Substitutions in a minibinder against an Acidobacteriota cohesin domain-containing protein

The target is a cohesin domain-containing protein from an Acidobacteriota bacterium, possibly a single domain of it. The site takes in a strand from P123 to L128, nearby strand residues such as T64, V66 and V85, a loop from M95 to P101, helical residues between P103 and F109, and a loop bearing V52, R53 and F56.

The binder has 89 residues. All structures and binding outcomes here are computed predictions, with no measurement behind them. Each mutant is compared with the best design so far, called the parent sequence.

Target sequence: MVIAALVVGGFLATSCSDTDARVTATGPTTLAFEPASAFFNVSPSTVFAQTVRPSFCPAFPPFTAVLDLSISAGSLSLSVTDITVRFVDTFGVSMPQVTLPAPVMTTQFGSALVQARQTRVFPLSLGLGCATGQQGTATVIVVFRDSNGRMSSGQVMAFIR

Starting binder sequence: MSSEEIIKEIAEEVKELLEKGILRLEDGELFIDPDKEAPFTIFMLSPKENSRIIAIIGKKNNLYLQTKDGKVFHLYVNEDKELLIEEVL

Predicted starting complex, target first:
């Protein structure tokens, strides 16, 4: 007597709607649209530091590094909510993170809006030294909200020499 | 510590930054020495500094001080060329 016992787990799972996985969206409209895309760039990607004179630092001369943060919006406009900068030298010595205060974003840039399909440039001058070597990596972290209310983030790096 | 006492301590640190030449007040212009004409500067102070202020942010005549505990103080020059400090709420 040949009895093939086939387990029909898929049939039982589809025989009623009780297995409907509730789709949970992090924002009210994101399920209807692809997530907004953004492209981040720093220019130049290798920045030559400029030593400050006279030096006010006891151990390492202070320096500046000038770079442009470019933010390119995809299909949705973006509002930049935070820009965070950190620096780590080639010996692994780091500075405390600095997050730009909201009043600075408003005063310096007027608005933090990047219109859909546009590129906006945020010029930055980083002043460092005193406790770190001149060579290292600056990381710029951008938090933004798209016009559908979705929050996201991205980061870019520049090498400082 | 009261807000009045905190602002007094910040004012003393600003005085020290001026004496060291990190901050400059010349002819009614307030700026960070390394890059006076920069359109926007983030000057990160060493974590080894024994001070409350960890960064000076902004451009000439309109600077912000960020502290270790996350407070922000606006440092600016008024039309009478006076240096003012106020906590940003």
């Amino acid at each position: 007597m040949v009895i093939a016992a086939l387990v029909v787990g898929g049939f039982l799972a589809t025989s009623c709607s009780d297995t409907d996985a509730r789709v949970t969206a992090t924002g009210p409209t994101t399920l209807a649209f692809e997530p907004a895309s953004a492209f981040f760039n720093v220019s130049p990607s290798t920045v030559f530091a400029q030593t400050v004179r006279p030096s006010f630092c006891p151990a390492f001369p202070p320096f500046t590094a000038v770079l442009d943060l470019s933010i390119s919006a995809g299909s949705l406009s973006l509002s930049v909510t935070d820009i965070t900068v950190r620096f780590v030298d080639t010996f692994g010595v780091s500075m405390p993170q600095v997050t730009l205060p909201a009043p600075v974003m408003t005063t310096q840039f007027g608005s933090a809006l990047v219109q859909a399909r546009q590129t906006r440039v945020f010029p930055l001058s980083l002043g460092l030294g005193c406790a770190t070597g001149q060579q290292g990596t600056a990381t710029v972290i951008v938090v933004f909200r798209d016009s559908n209310g979705r929050m996201s983030s991205g980061q870019v790096m520049a090498f400082i020499r | 510590m009261s807000s009045e006492e905190i602002i007094k301590e910040i004012a003393e640190e600003v005085k020290e930054l001026l004496e060291k030449g990190i901050l400059r007040l010349e002819d009614g212009e307030l700026f960070i020495d390394p890059d006076k004409e920069a359109p926007f500067t983030i000057f990160m102070l060493s974590p080894k500094e024994n001070s409350r202020i960890i960064a000076i942010i902004g451009k000439k005549n309109n600077l912000y001080l960020q502290t270790k505990d996350g407070k922000v103080f606006h440092l600016y020059v008024n039309e009478d060329k006076e240096l003012l400090i106020e906590e940003v709420l």

The first mutant is Q66M, in binder strand 5, where the glutamine hydrogen bonds to the backbone of target T99. It is predicted to bind more tightly and becomes the parent sequence. M66 packs against target V98, which suggests that nonpolar contact is worth more beside this greasy loop than the hydrogen bond.

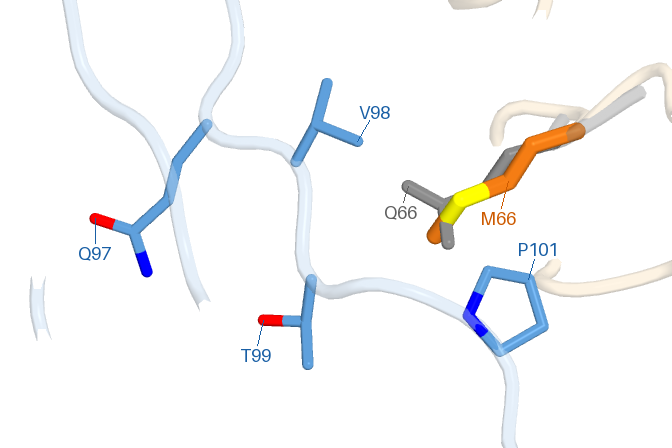
Q66M near target V98, T99 and P101, with the old side chain gray, the new one orange and target residues blue. Dashes in these pictures mark polar contacts in a single prediction; the text counts only contacts that most of the models share.

P39I replaces a binder loop proline that only grazes target Q108. The ranking is essentially unchanged, and the proline stays. I39 lies against target P123, L124 and S125, but the salt bridge from binder D33 to target R53 disappears, so gains and losses may cancel.

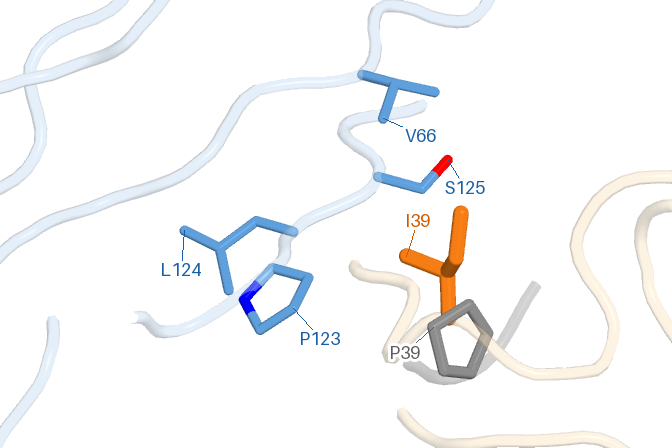
P39I beside target V66, P123, L124 and S125.

P34S and F43L come together. The binder's loop proline rests on target V52, and its strand 3 phenylalanine covers target G127, L128 and G129. This mutant ranks level with the parent sequence and is set aside. S34 still meets V52, while L43 retains only G127, hinting that the aromatic ring is dispensable.

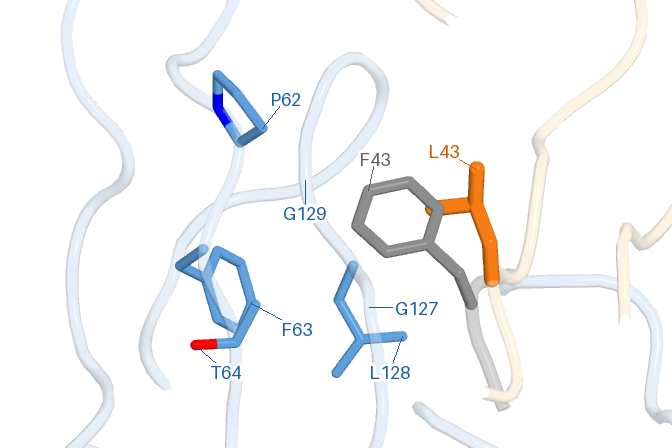
F43L near target T64, G127, L128 and G129.

I42T alters binder strand 3, where the isoleucine packs against target V98, L100 and L126 and its backbone pairs with S125 and G127. Predicted binding is far weaker, so I42 stays. Threonine preserves the backbone hydrogen bonds but loses the side-chain packing. A small polar residue probably leaves this hydrophobic patch unfilled.

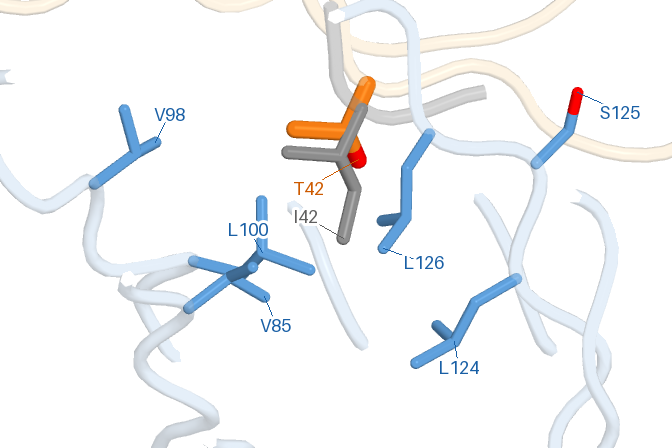
I42T among target V85, V98, L100 and L126.

A38E changes a binder loop alanine in slight contact with target S125. The mutant ranks higher and is the new parent sequence. E38 has no persistent target contact. Elsewhere, binder R24 no longer sits near the like-charged target R53, but the D33 salt bridge goes too, and the contacts offer no clear explanation.

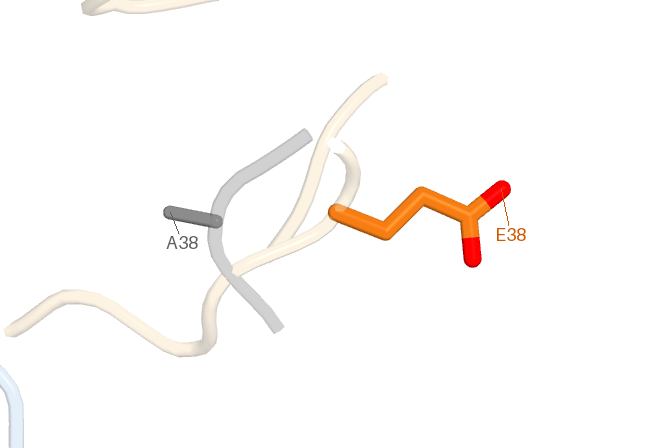
A38E, with the old binder laid onto the new pose and no target residue close enough to draw.

I22M, R24D, I42Y and L45E are combined. Binder I22 leans on target F56, R24 grazes P54, I42 packs on L100 and L126 while pairing with the target strand, and L45 brushes M95 and P96. The mutant ranks far lower and is dropped. It has no reliable predicted pose, so new contacts cannot be read. A bulky tyrosine may not fit at position 42, but any of the substitutions could contribute.

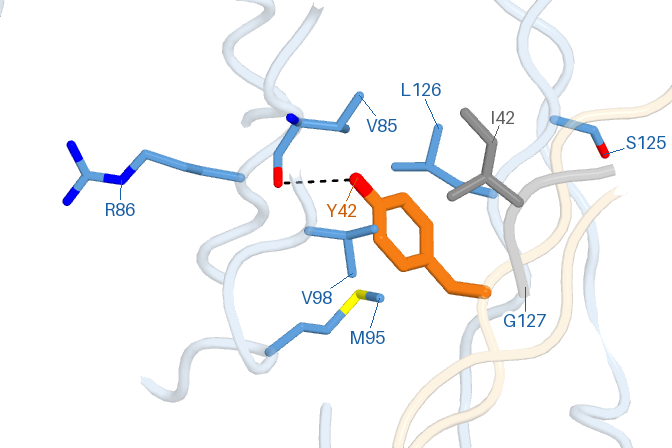
I42Y near target V85, M95, V98 and L126.

F40S and Y64T remove two binder aromatics, F40 in strand 3 against target L100, V104 and Q108, and Y64 in strand 5 against P103 and V104. The pair is predicted to bind more weakly and is not kept. S40 makes only a backbone hydrogen bond to target S125, and the new threonine reaches only V104. Binder V72 and V88 also lose target P101 and P103. Thinner coverage around the target helix is the likely cost, though the two effects cannot be separated.

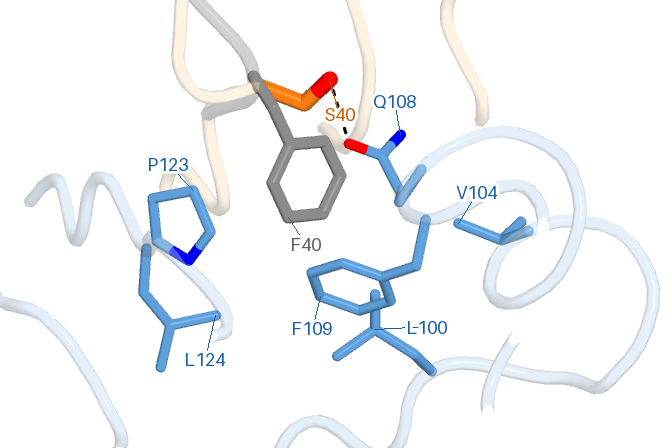
F40S near target L100, V104, Q108 and L124.

Next come I22Q, F43W, M44K and V72I. Binder I22 contacts target F56, F43 covers G127 to G129, and V72 rests on P101. Binder M44 sits among target V85, M95, V98 and L128, its backbone bonded to G127 and G129. The ranking falls steeply, leaving the parent sequence in place. No trustworthy pose emerges. Putting a lysine charge into M44's nonpolar surroundings is a plausible cause, but it is not tested alone.

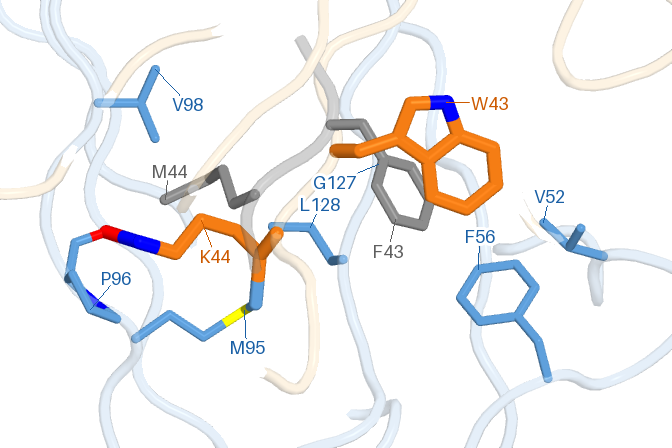
M44K and F43W near target F56, M95, V98 and L128.

K36L and F40M replace a binder loop lysine that skims target V66 and the phenylalanine packed on L100, V104 and Q108. This mutant ranks lower and is discarded. L36 finds target T64, but M40 only brushes S125, and binder M44 loses its backbone bond to G129. As with serine, the ring's packing vanishes, suggesting that hydrophobicity alone is not enough at position 40.

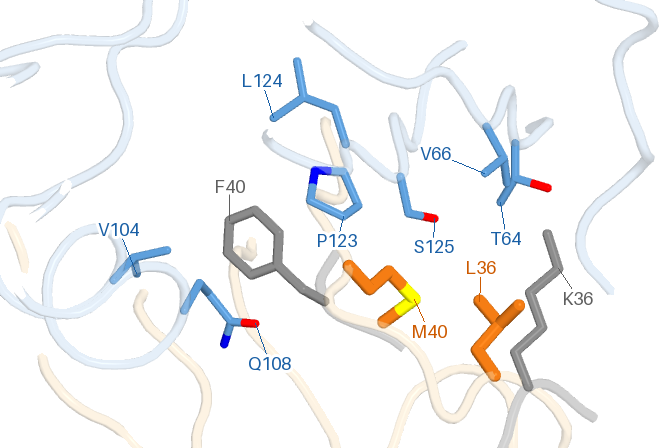
F40M and K36L near target T64, V66, V104 and Q108.

D33K, D35L, T41S and E86K involve binder residues with little hold on the target. In a loop, D33 grazes target V52 and D35 grazes R53. In the strands, T41 lightly meets S125 and G127, and E86 has no lasting contact. Tighter binding is predicted, and all four are carried forward. L35 packs on target T64, S125 and L126, while S41 remains marginal and neither lysine makes steady contact. The leucine's added nonpolar surface may account for the gain, though a shift in overall charge could also matter.

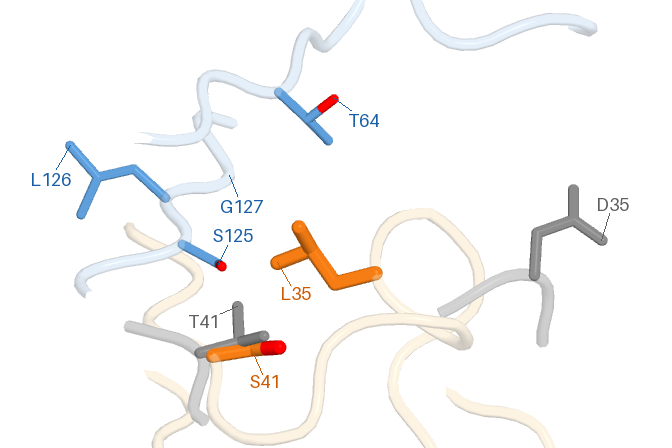
D35L and T41S near target T64, S125, L126 and G127, with the old binder laid onto the new pose.

P34G and I57L follow. Binder P34 now touches target V52 and F56, and I57, in strand 4, touches L100, P101 and V104. The mutant ranks higher and takes over as the parent sequence. G34 hardly contacts target T64, and L57 keeps P101 and V104. The gains appear elsewhere, with binder K33 on target V52, P39 on P123 and F40 on L124. Glycine may let the loop settle better, but neither substitution is isolated.

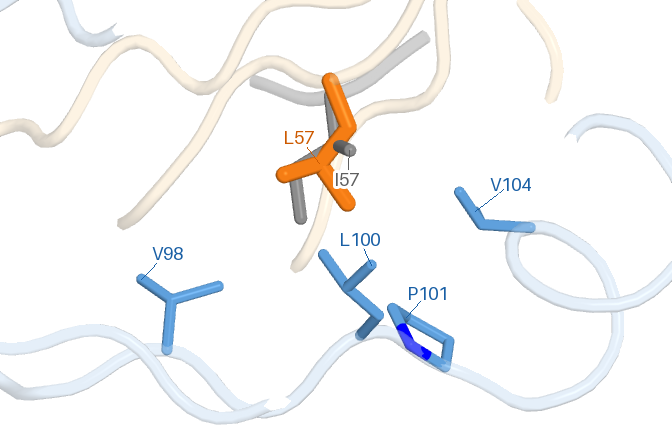
I57L near target V98, L100, P101 and V104.

P39V is paired with V72M. Binder P39 makes a backbone hydrogen bond to target Q108 and packs on P123, while V72, in strand 6, contacts P101. The pair is predicted to bind much more weakly and is dropped. V39 lies along target P123 to S125 without the Q108 bond, and M72 adds V104. Binder E38 loses S125 and F40 loses L124. The loop may be displaced, although isoleucine at 39 is tolerated in an earlier parent sequence, so M72 could be responsible.

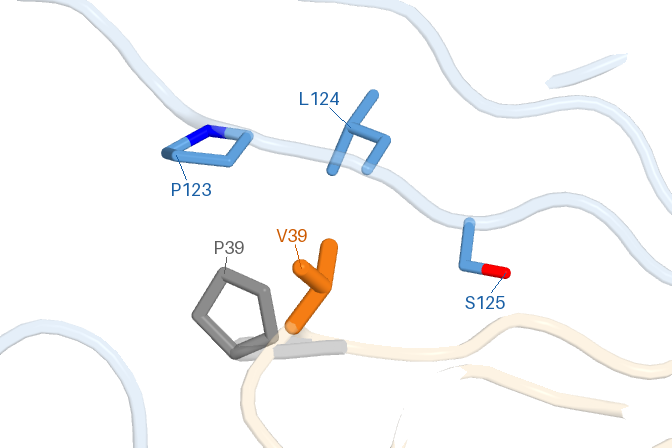
P39V beside target P123, L124 and S125.

I22T and K33L change two binder loop residues that pack on target F56, with K33 also reaching V52. The result ranks far lower, and neither is kept. L33 holds both contacts and adds target P62, but T22 scarcely reaches F56, and binder F40 and I42 lose L124 and V98. Poorer nonpolar cover of F56 and a loosened central strand may both contribute.

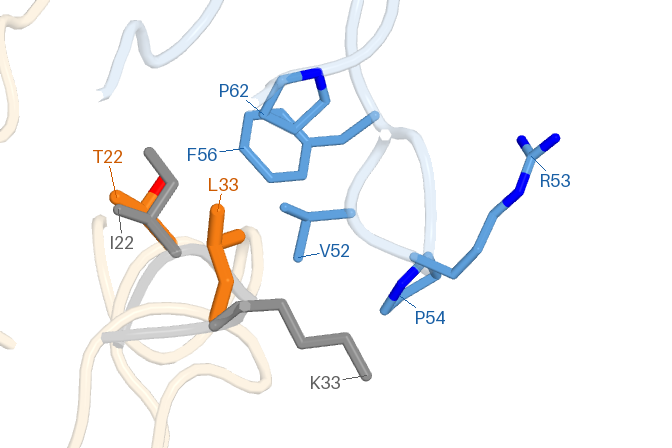
K33L and I22T near target V52, F56 and P62.

I42L swaps in an isomer where the binder's isoleucine packs on target V85, V98, L100 and L126. Predicted binding weakens sharply, and the parent sequence stands. Leucine keeps the backbone pairing and all the packing except L100, a small change for so large a drop. Taken with threonine and tyrosine, this suggests a need for both isoleucine's nonpolar bulk and its beta-branched shape, which suits strands.

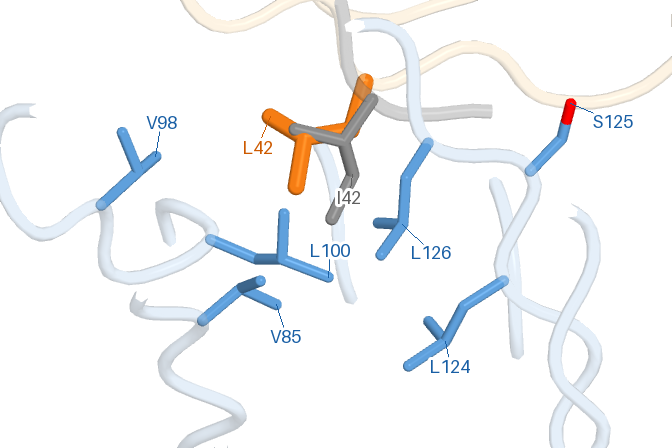
I42L among target V85, V98, L100 and L126.

E38R reverses the charge of a binder residue that by now packs on target V66 and S125 and hydrogen bonds to S125. It ranks far lower and is not retained. R38 nevertheless forms a salt bridge with target D68, bonds to the backbone of L67 and L124, and packs on V66, P123 and S125. Meanwhile binder I42, F43 and L57 lose V85, L128 and P101, respectively. These changes do not readily explain the drop, and show that extra contacts need not improve a prediction.

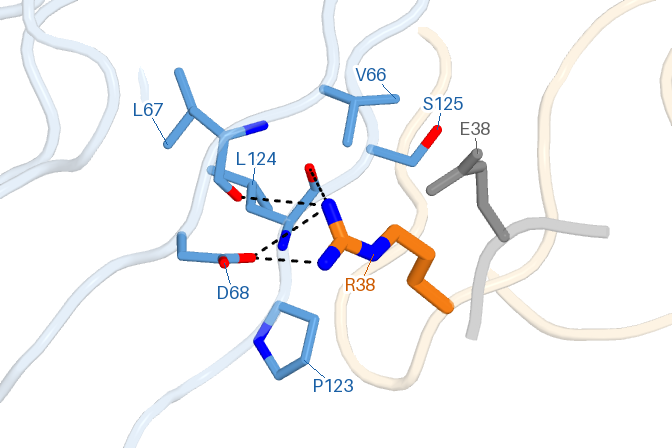
E38R near target V66, D68, L124 and S125.

E38D and F43Q shorten the binder glutamate on target V66 and S125 and replace the phenylalanine on target F56 and G127 to G129. The mutant is predicted to bind more tightly, and both substitutions are kept. D38 maintains the S125 hydrogen bond, and Q43 packs on G127 and hydrogen bonds to its backbone. Polar groups may suit this strand edge, though the credit cannot be divided.

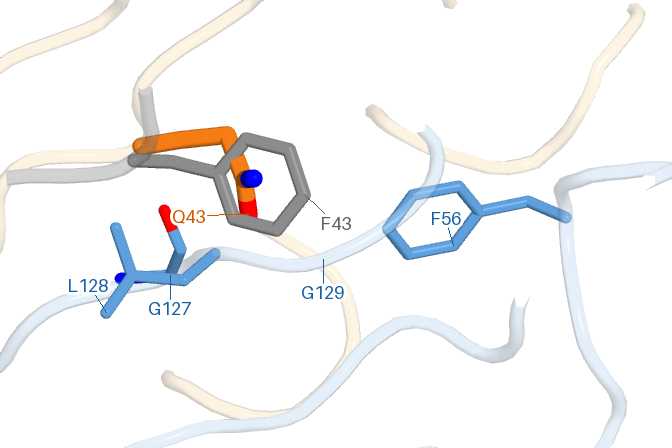
F43Q near target F56, G127, L128 and G129.

This last mutant is the best overall, ranking far above the start with a confidently predicted interface. It carries D33K, P34G, D35L, A38D, T41S, F43Q, I57L, Q66M and E86K.

Final binder sequence: MSSEEIIKEIAEEVKELLEKGILRLEDGELFIKGLKEDPFSIQMLSPKENSRIIAILGKKNNLYLMTKDGKVFHLYVNEDKELLIKEVL

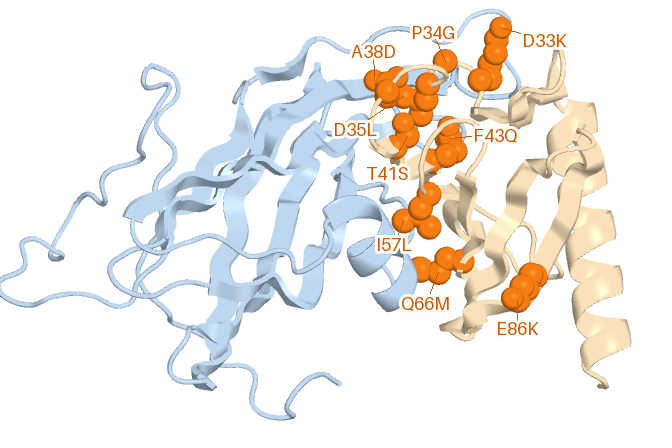
The final complex, with the target pale blue, the binder pale orange and side chains that differ from the start as orange spheres.

The predictions favor a binder strand that pairs with target S125 and G127 and presents F40, I42 and M44 to the hydrophobic surface around target M95, V98, L100, V104 and L126. The evidence is clearest for isoleucine at 42, where even leucine fares poorly. Support for an aromatic at 40 and an uncharged, nonpolar residue at 44 comes from combined substitutions.

Around this core, the favored binder has methionine at 66 against target V98, hydrophobic residues at 22, 35 and 57, Y64 beside the target helix, a flexible position 34, an acidic residue at 38 and glutamine at 43. The predictions argue against arginine at 38, against shrinking the core side chains or making them polar, and against judging a substitution by its new contacts alone.